# Side-chain swaps in a nanobody against a DUF3102 protein

The target is a DUF3102 domain-containing protein from Acetobacteraceae.

Target sequence: MSRRLKLDAPPPPVLIEGDARVHALKAAKSEPQRAEEFVSEISRLWSRAQGAFLEIGQLLIRAKDVLPHGEYMAAVEAELPFSARTAYQLREAARWAMSGLVPMERLPGAYSTIYLLSTLEPPLLQEAEQDGLIRPELKRAELIEWRRRKGRGDDGRDERRARLDQLRRQRARLEEEIARLEAELEHP

Starting nanobody, numbered sequentially rather than by an antibody scheme: EVQLLESGGGEVQPGGSLRLSCAASGFTFSNYPMSWYRQAPGKQREWVSVIGINGYAHYAESVKGRFTISRDNAKNTLYLQMSSLRAEDTAVYYCAKARRGGLVYYNPGFLYWGQGTLVTVKP

Predicted starting complex, target first:
């Protein structure tokens, strides 16, 4: 007795056995035995994952450049698995990382830490360099604590800046909608 | 060897405009961020603007909205378009390139400098 819906000739999904994460977990064949071997393999995988976030940022930059403004925003808000704020941070981290202002080999791995570095004015970035923070091992928490000590990581200032960015994005969306409606009203 | 040659300085009235140029040689210009610095008489040299290899630009607060940094990689030339000039902008302007592995922000031991070009804004 079968209640199965008939699945006519679509090609099989490329993802066998479901989620790609399940496949990755089953396919892990490395068998480290010593701590240094574990650290090496884990570090390698971590670096690949962090690199993917920067690639996503690059794609978001390209998408924002080539798509009509409304299509880009619709995709980010409805189709992608992260918020518009995350998309903004991914783009900014990628743009700043690719600027060469800090050599790539000295950048921290996490995109969120790269994003925080990108918010430092150049004099403060120079102080961070002098204080030894510009290195691949930099952790996000270390940078936040350092900014607090310098008096430039004021949570109120960061909050106001985030609010300003939010308002700028909202304004852009509203301007886009107004232009669309104006165009519709001009065509009989 | 790295060579940076600034030009375009001169005398200008308040509110006027000038365009500075920096001709670069001795390195692959398109692979490096570039910056402008300035030094007024009796003051320390200060950062003005920086441009990344992808065109990312950043400005000191004192010049934001009035100065525009740009680059032409085909001509190996860095530019600074200055407008709405003020007496406080009177200084020798320097083009700068970071050493490999160094930050573009000012640190005397980590930058290559040009000879500078004088901009005078008449009182």
């Amino acid at each position: 007795m079968s209640r199965r819906l008939k699945l006519d000739a679509p090609p099989p999904p490329v993802l066998i056995e479901g989620d790609a994460r399940v496949h990755a977990l089953k396919a892990a064949k490395s068998e480290p035995q010593r701590a240094e071997e574990f650290v090496s393999e884990i570090s390698r995988l971590w670096s690949r994952a962090q690199g993917a976030f920067l690639e996503i940022g690059q794609l978001l930059i390209r998408a924002k450049d080539v798509l009509p403004h409304g299509e880009y925003m619709a995709a980010v808000e409805a189709e992608l698995p992260f918020s518009a704020r995350t998309a903004y941070q991914l783009r900014e981290a990628a743009r700043w990382a690719m600027s060469g202002l800090v050599p790539m080999e000295r950048l921290p791995g996490a995109y969120s830490t790269i994003y925080l570095l990108s918010t430092l004015e150049p004099p403060l970035l120079q102080e961070a360099e002098q204080d030894g923070l510009i290195r691949p091992e930099l952790k996000r928490a270390e940078l936040i604590e350092w900014r607090r000590r310098k008096g430039r990581g004021d949570d109120g200032r960061d909050e106001r800046r985030a609010r300003l960015d939010q308002l700028r994005r909202q304004r852009a969306r509203l301007e886009e909608e107004i232009a669309r409606l104006e165009a519709e009203l001009e065509h009989p | 060897e790295v060579q940076l040659l600034e030009s375009g300085g001169g005398e200008v009235q308040p509110g006027g405009s000038l365009r500075l140029s920096c001709a670069a040689s001795g390195f692959t210009f398109s692979n490096y961020p570039m910056s402008w610095y300035r030094q007024a008489p009796g003051k320390q040299r200060e950062w003005v603007s920086v441009i990344g290899i992808n065109g990312y630009a950043h400005y000191a607060e004192s010049v934001k909205g009035r100065f525009t940094i740009s680059r032409d990689n085909a001509k190996n030339t860095l530019y600074l378009q200055m407008s709405s000039l003020r007496a406080e902008d009177t200084a020798v302007y320097y083009c700068a390139k970071a050493r490999r592995g160094g930050l573009v922000y000012y640190n005397p031991g980590f930058l290559y400098w040009g000879q500078g070009t004088l901009v005078t804004v008449k009182p």

All structures and outcomes here are computed rather than measured, so read every effect on binding as a prediction.

1. Y105I, in the nanobody's CDR3 loop, is predicted to be advantageous. The tyrosine rests against target P122, whereas isoleucine reaches both P122 and L125 on the same helix, and nanobody framework residue W47 picks up target P123. A compact, branched hydrocarbon probably fits this nonpolar patch better than a broad aromatic ring. This mutant becomes the parent sequence, on which further swaps are made.

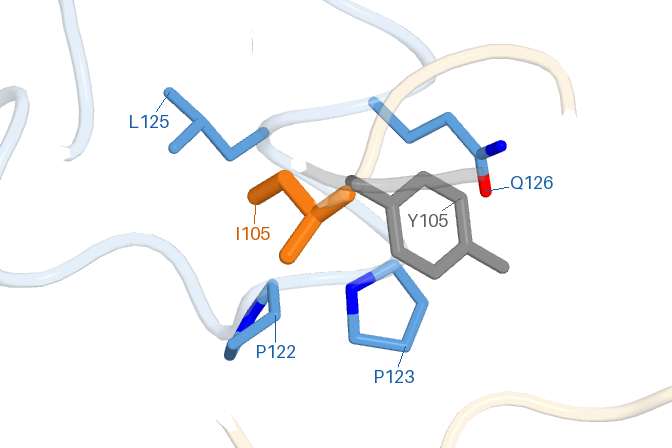
Y105I beside target P122, P123, L125 and Q126, with the old side chain in gray, the new one in orange and target residues in blue. Here and below, any dashes link polar atoms that lie close in one sampled model; some don't hold up in repeat predictions, and the text doesn't count them.

2. P33N, in CDR1, is predicted to be severely damaging. In the parent sequence, proline lies against G100 and L101 in a target loop; with asparagine, the nanobody has no reliable modeled placement. Proline's rigid, nonpolar ring may both shape CDR1 and provide a surface that a flexible polar side chain cannot. P33 stays.

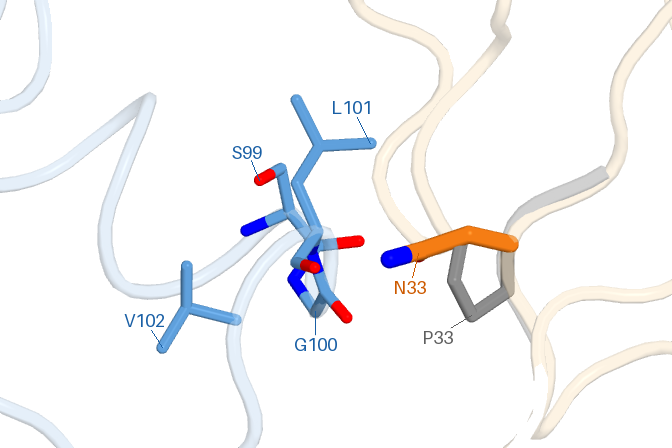
P33N, overlaid on the parent's pose, near target S99, G100, L101 and V102.

3. The CDR2 swap Y56Q is predicted to be tolerated, with little change either way. Tyrosine spreads across target R95, W96, S99 and L101, while glutamine keeps only R95. Nanobody H58 also loses its hydrogen bond to target E121. Those contacts apparently contribute less than their extent suggests, but with nothing gained, the swap is not kept.

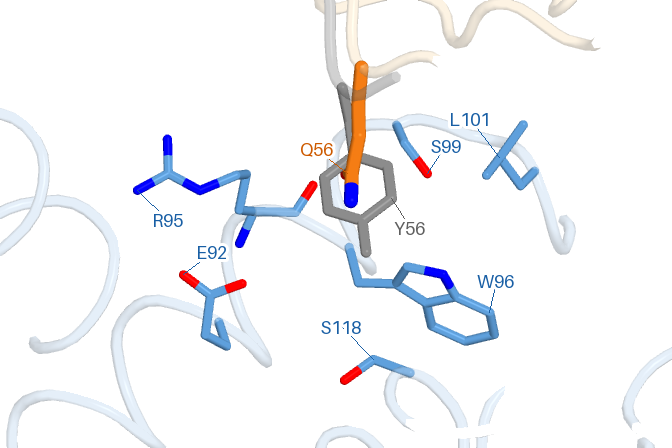
Y56Q with nearby target residues, including R95, W96, S99 and L101.

4. With I105S, the nanobody is predicted to bind more weakly. Serine gives up isoleucine's packing against target P122 and L125 and only grazes Q126 and E129, and the bond from nanobody H58 to target E121 disappears. Nanobody L103 gains a backbone hydrogen bond with target L101, and nanobody Y106 settles against target Q126, but these do not compensate. Serine is probably too small and polar for the patch, so I105 remains.

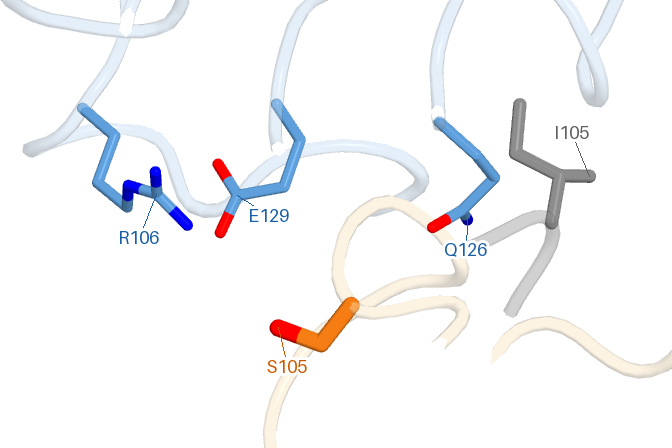
I105S near target R106, Q126 and E129, with the parent overlaid on the mutant's pose.

5. I51L, in CDR2, leaves predicted binding about the same. Isoleucine only brushes target L101, and leucine makes no lasting contact with the target. Nanobody W47 loses target P123 at no evident cost. Exchanging similar hydrophobic residues at the edge of the interface seems to matter little, and the parent sequence is unchanged.

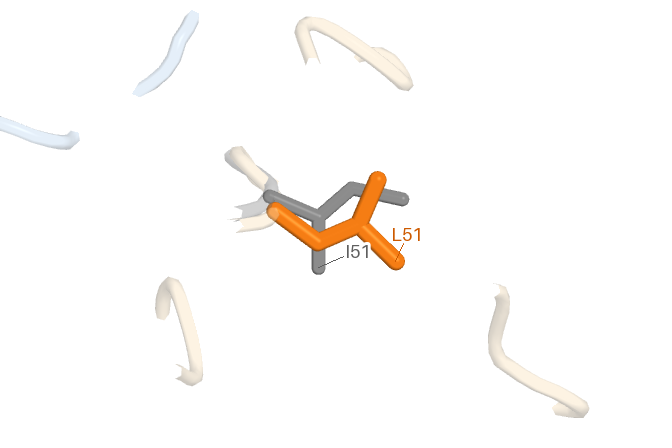
I51L, with no target residue close enough to be drawn.

6. The CDR2 mutant N54Q is predicted to bind more weakly. Asparagine hydrogen-bonds to the backbone of target R95 and sits against S99; glutamine instead leans on target M98, and the pose shifts. Nanobody W47 and V50 find new partners, P33 loses target L101, and the backbone hydrogen bond with target S99 passes from nanobody I53 to G52. Both side chains end in an amide, so the extra methylene is the likely problem. N54 is retained.

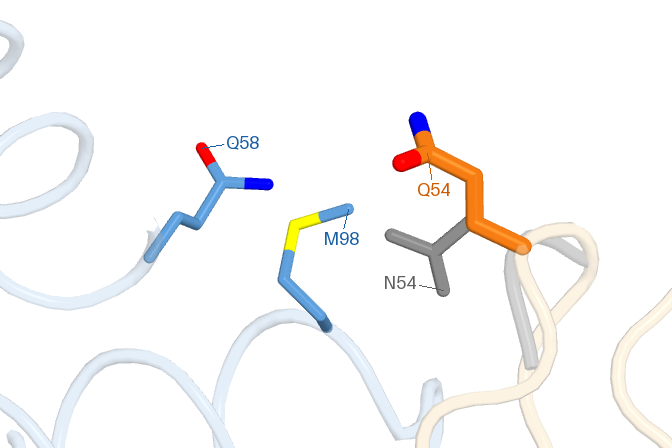
N54Q near target Q58 and M98, with the parent overlaid on the mutant's pose.

7. In CDR3, Y106K is predicted to be damaging. Tyrosine and lysine each make only glancing contact with target Q126. Nanobody W47 loses target P123, but that also happens harmlessly with I51L, so the contacts do not explain this result. The swap is dropped.

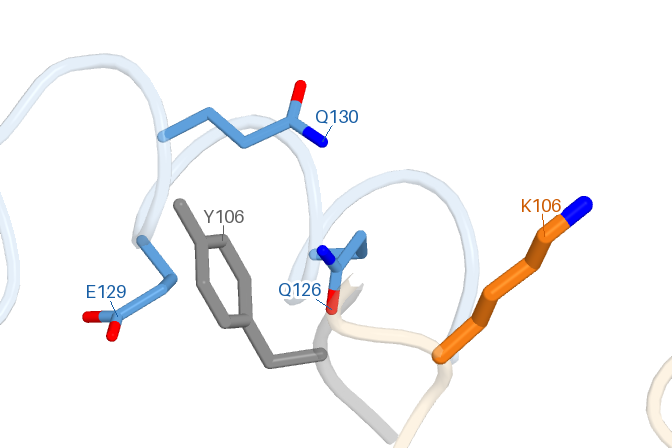
Y106K alongside target Q126, E129 and Q130.

8. Weaker binding is predicted for H58E in CDR2. Histidine hydrogen-bonds to target E121 and nestles against E121 and P122, while glutamate merely skims P122. Nanobody W47 and L103 also lose their contacts with target P123 and L125, respectively. Since Y56Q sheds the same hydrogen bond without harm, the likelier causes are lost packing and repulsion between the new glutamate and target E121. The parent sequence keeps H58.

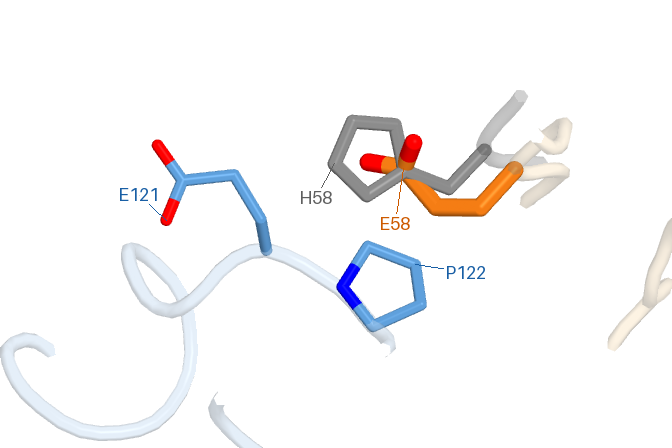
H58E next to target E121 and P122.

9. The Y106G mutant is predicted to bind more tightly. Where tyrosine scarcely reaches target Q126, glycine forms a hydrogen bond to it through its backbone, and nanobody L103 gains contact with target I134. Having no side chain, glycine may let CDR3 bend or approach the helix in a way that neither tyrosine nor lysine allows. Y106G joins Y105I in the parent sequence.

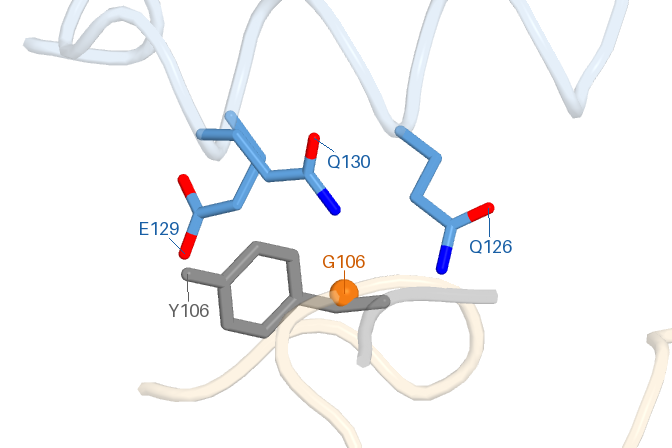
Y106G alongside target Q126, E129 and Q130.

10. L103Q, also in CDR3, is predicted to be highly damaging. Leucine sits among target V102, P103, E129 and I134, and the glutamine mutant cannot be placed on the target with confidence. These surroundings are largely nonpolar, so an amide would probably give up its bonds to water without finding good replacements. L103 stays.

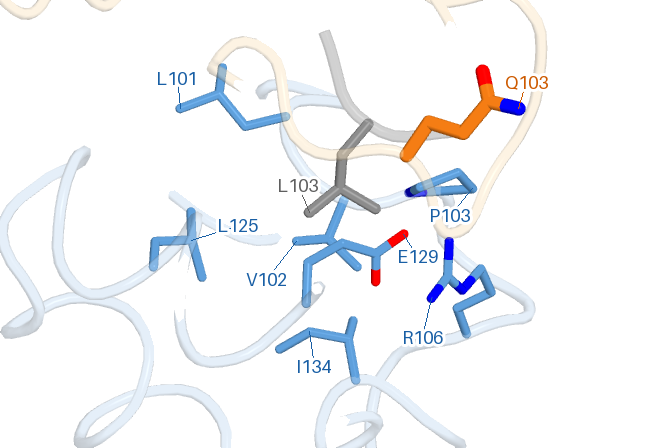
L103Q, overlaid on the parent's pose, among target residues including V102, P103, L125, E129 and I134.

11. A large loss of binding is predicted for P33E. Proline's fit against target G100 and L101 again gives way to a complex with no dependable arrangement. A neutral amide and an acid both fare badly here, which suggests that losing the ring matters more than adding a charge. The swap is not carried forward.

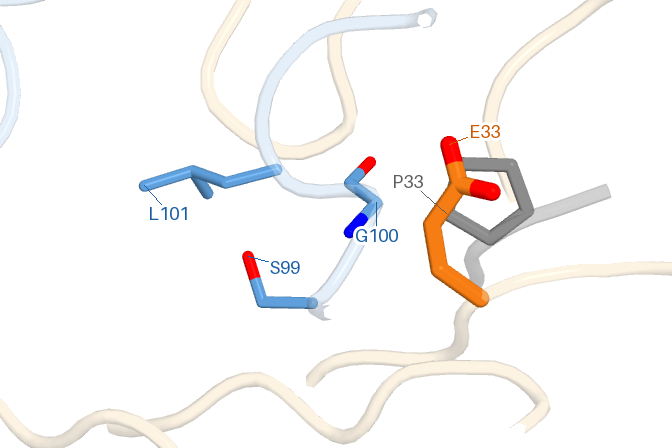
P33E beside target S99, G100 and L101.

12. I51L, now made in the parent sequence that carries G106, is again predicted to be neutral. The faint touch between isoleucine and target L101 goes, and leucine finds no stable partner in its place. The altered CDR3 does not appear to make this position more important, and I51 remains.

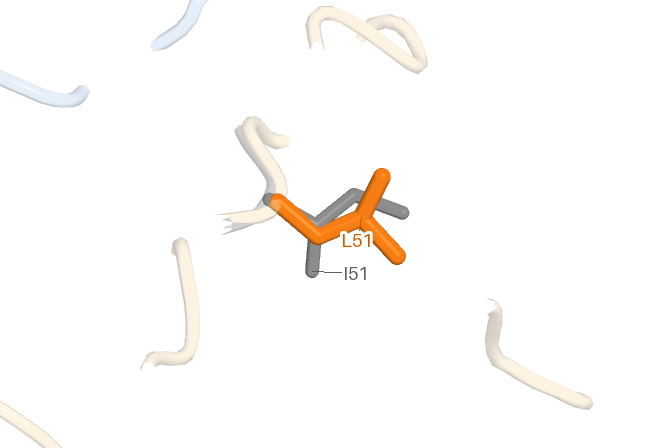
I51L in close-up, with no target residue near enough to show.

13. V50A, in CDR2, is predicted to weaken binding. Valine presses against target L101, which the shorter alanine hardly reaches, and the hydrogen bond from nanobody H58 to target E121 is lost too. Valine's branches probably provide useful hydrophobic cover for the target leucine. The parent sequence retains V50.

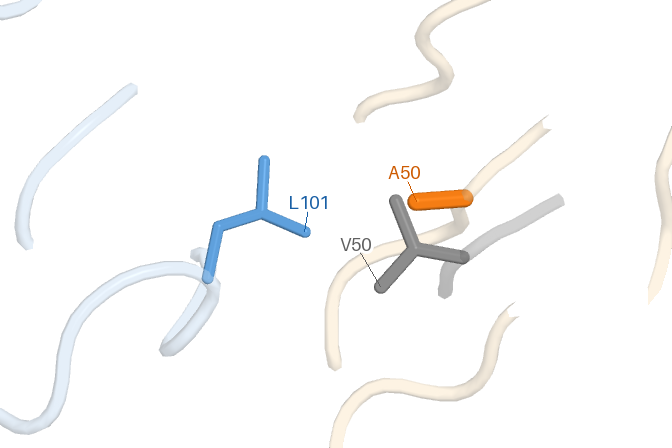
V50A next to target L101.

14. For G52T, in the same loop, the prediction is tighter binding. Glycine makes only marginal contact with target S99 and L101, whereas threonine packs against both, and nanobody I53 gains target G100. In exchange, nanobody P33 loses target L101, and nanobody Y56 loses target W96 and S99. Filling the space beside the target loop seems to outweigh those losses. G52T enters the parent sequence.

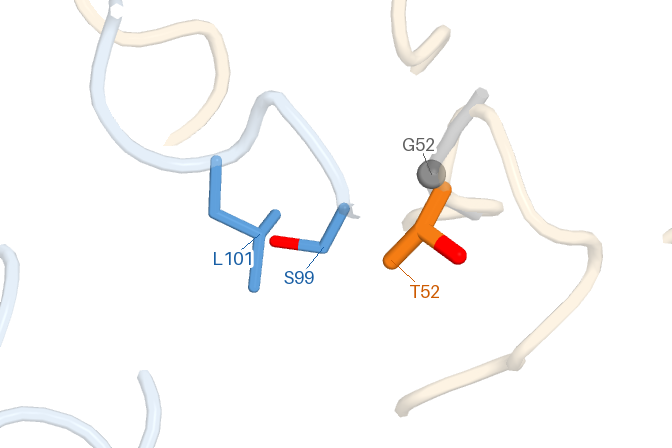
G52T beside target S99 and L101.

15. The CDR3 swap R99K is predicted to be tolerated, without a clear gain. Neither arginine nor lysine stays in contact with the target, and both carry a positive charge, so there is probably little for the interface to register. R99 is kept.

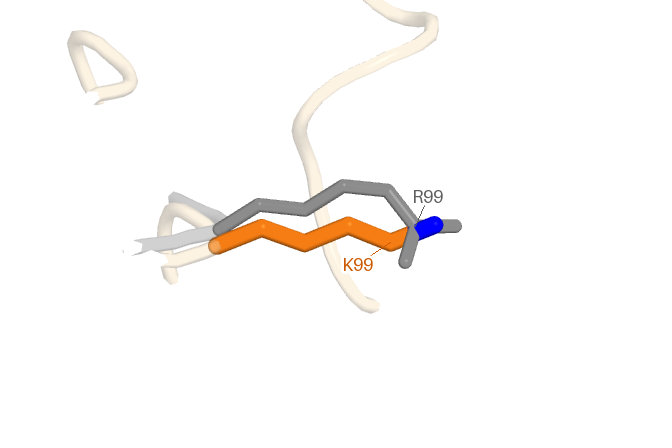
R99K, with no target residue within drawing range.

16. I53V, in CDR2, makes little difference to predicted binding. Valine preserves both the packing and the backbone-to-backbone hydrogen bond with target S99, though it loses G100. Nanobody P33 regains target L101, while nanobody I105 loses target L125. The backbone bond may be what matters most here, and either branched residue supports it. The parent sequence stands.

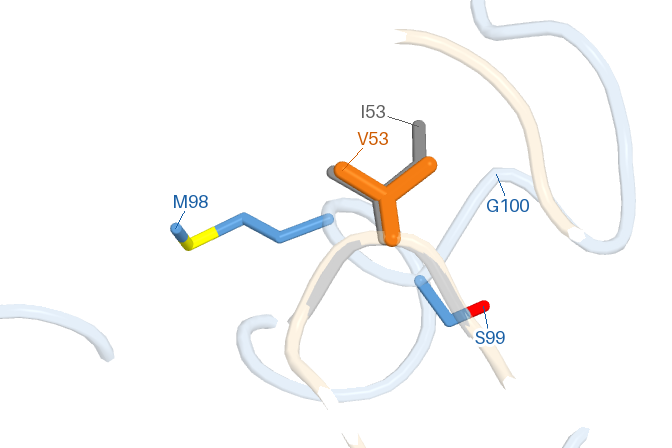
I53V near target M98, S99 and G100.

The best design in the series combines G52T+Y105I+Y106G. It has a confidently modeled interface and is predicted to bind much more tightly than the starting nanobody.

Final sequence: EVQLLESGGGEVQPGGSLRLSCAASGFTFSNYPMSWYRQAPGKQREWVSVITINGYAHYAESVKGRFTISRDNAKNTLYLQMSSLRAEDTAVYYCAKARRGGLVIGNPGFLYWGQGTLVTVKP

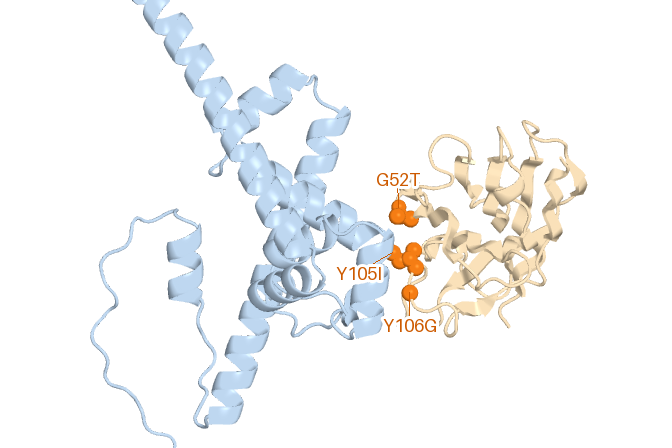
The whole final complex, with the target in pale blue, the nanobody in pale orange and the G52T, Y105I and Y106G sites as orange spheres.

The predictions favor a binder that covers two neighboring parts of this target. Around target S99, G100 and L101, they prefer closely fitting side chains of modest size: proline at nanobody position 33, valine at 50 and threonine at 52. Either isoleucine or valine at 53 supports the backbone bond to target S99, while position 54 favors the short amide of asparagine for bonding to the backbone of target R95.

Along the target helix from P122 to E129 and its adjoining loop residues, the predictions favor aliphatic packing, with leucine at nanobody position 103 and isoleucine at 105. Histidine at 58 and framework W47 lie against target P122, and glycine at 106 offers its backbone to target Q126. The swaps to avoid, by these predictions, are polar replacements at 33, 103 or 105, a smaller side chain at 50, a longer amide at 54, an acid at 58 near target E121, and a large side chain at 106.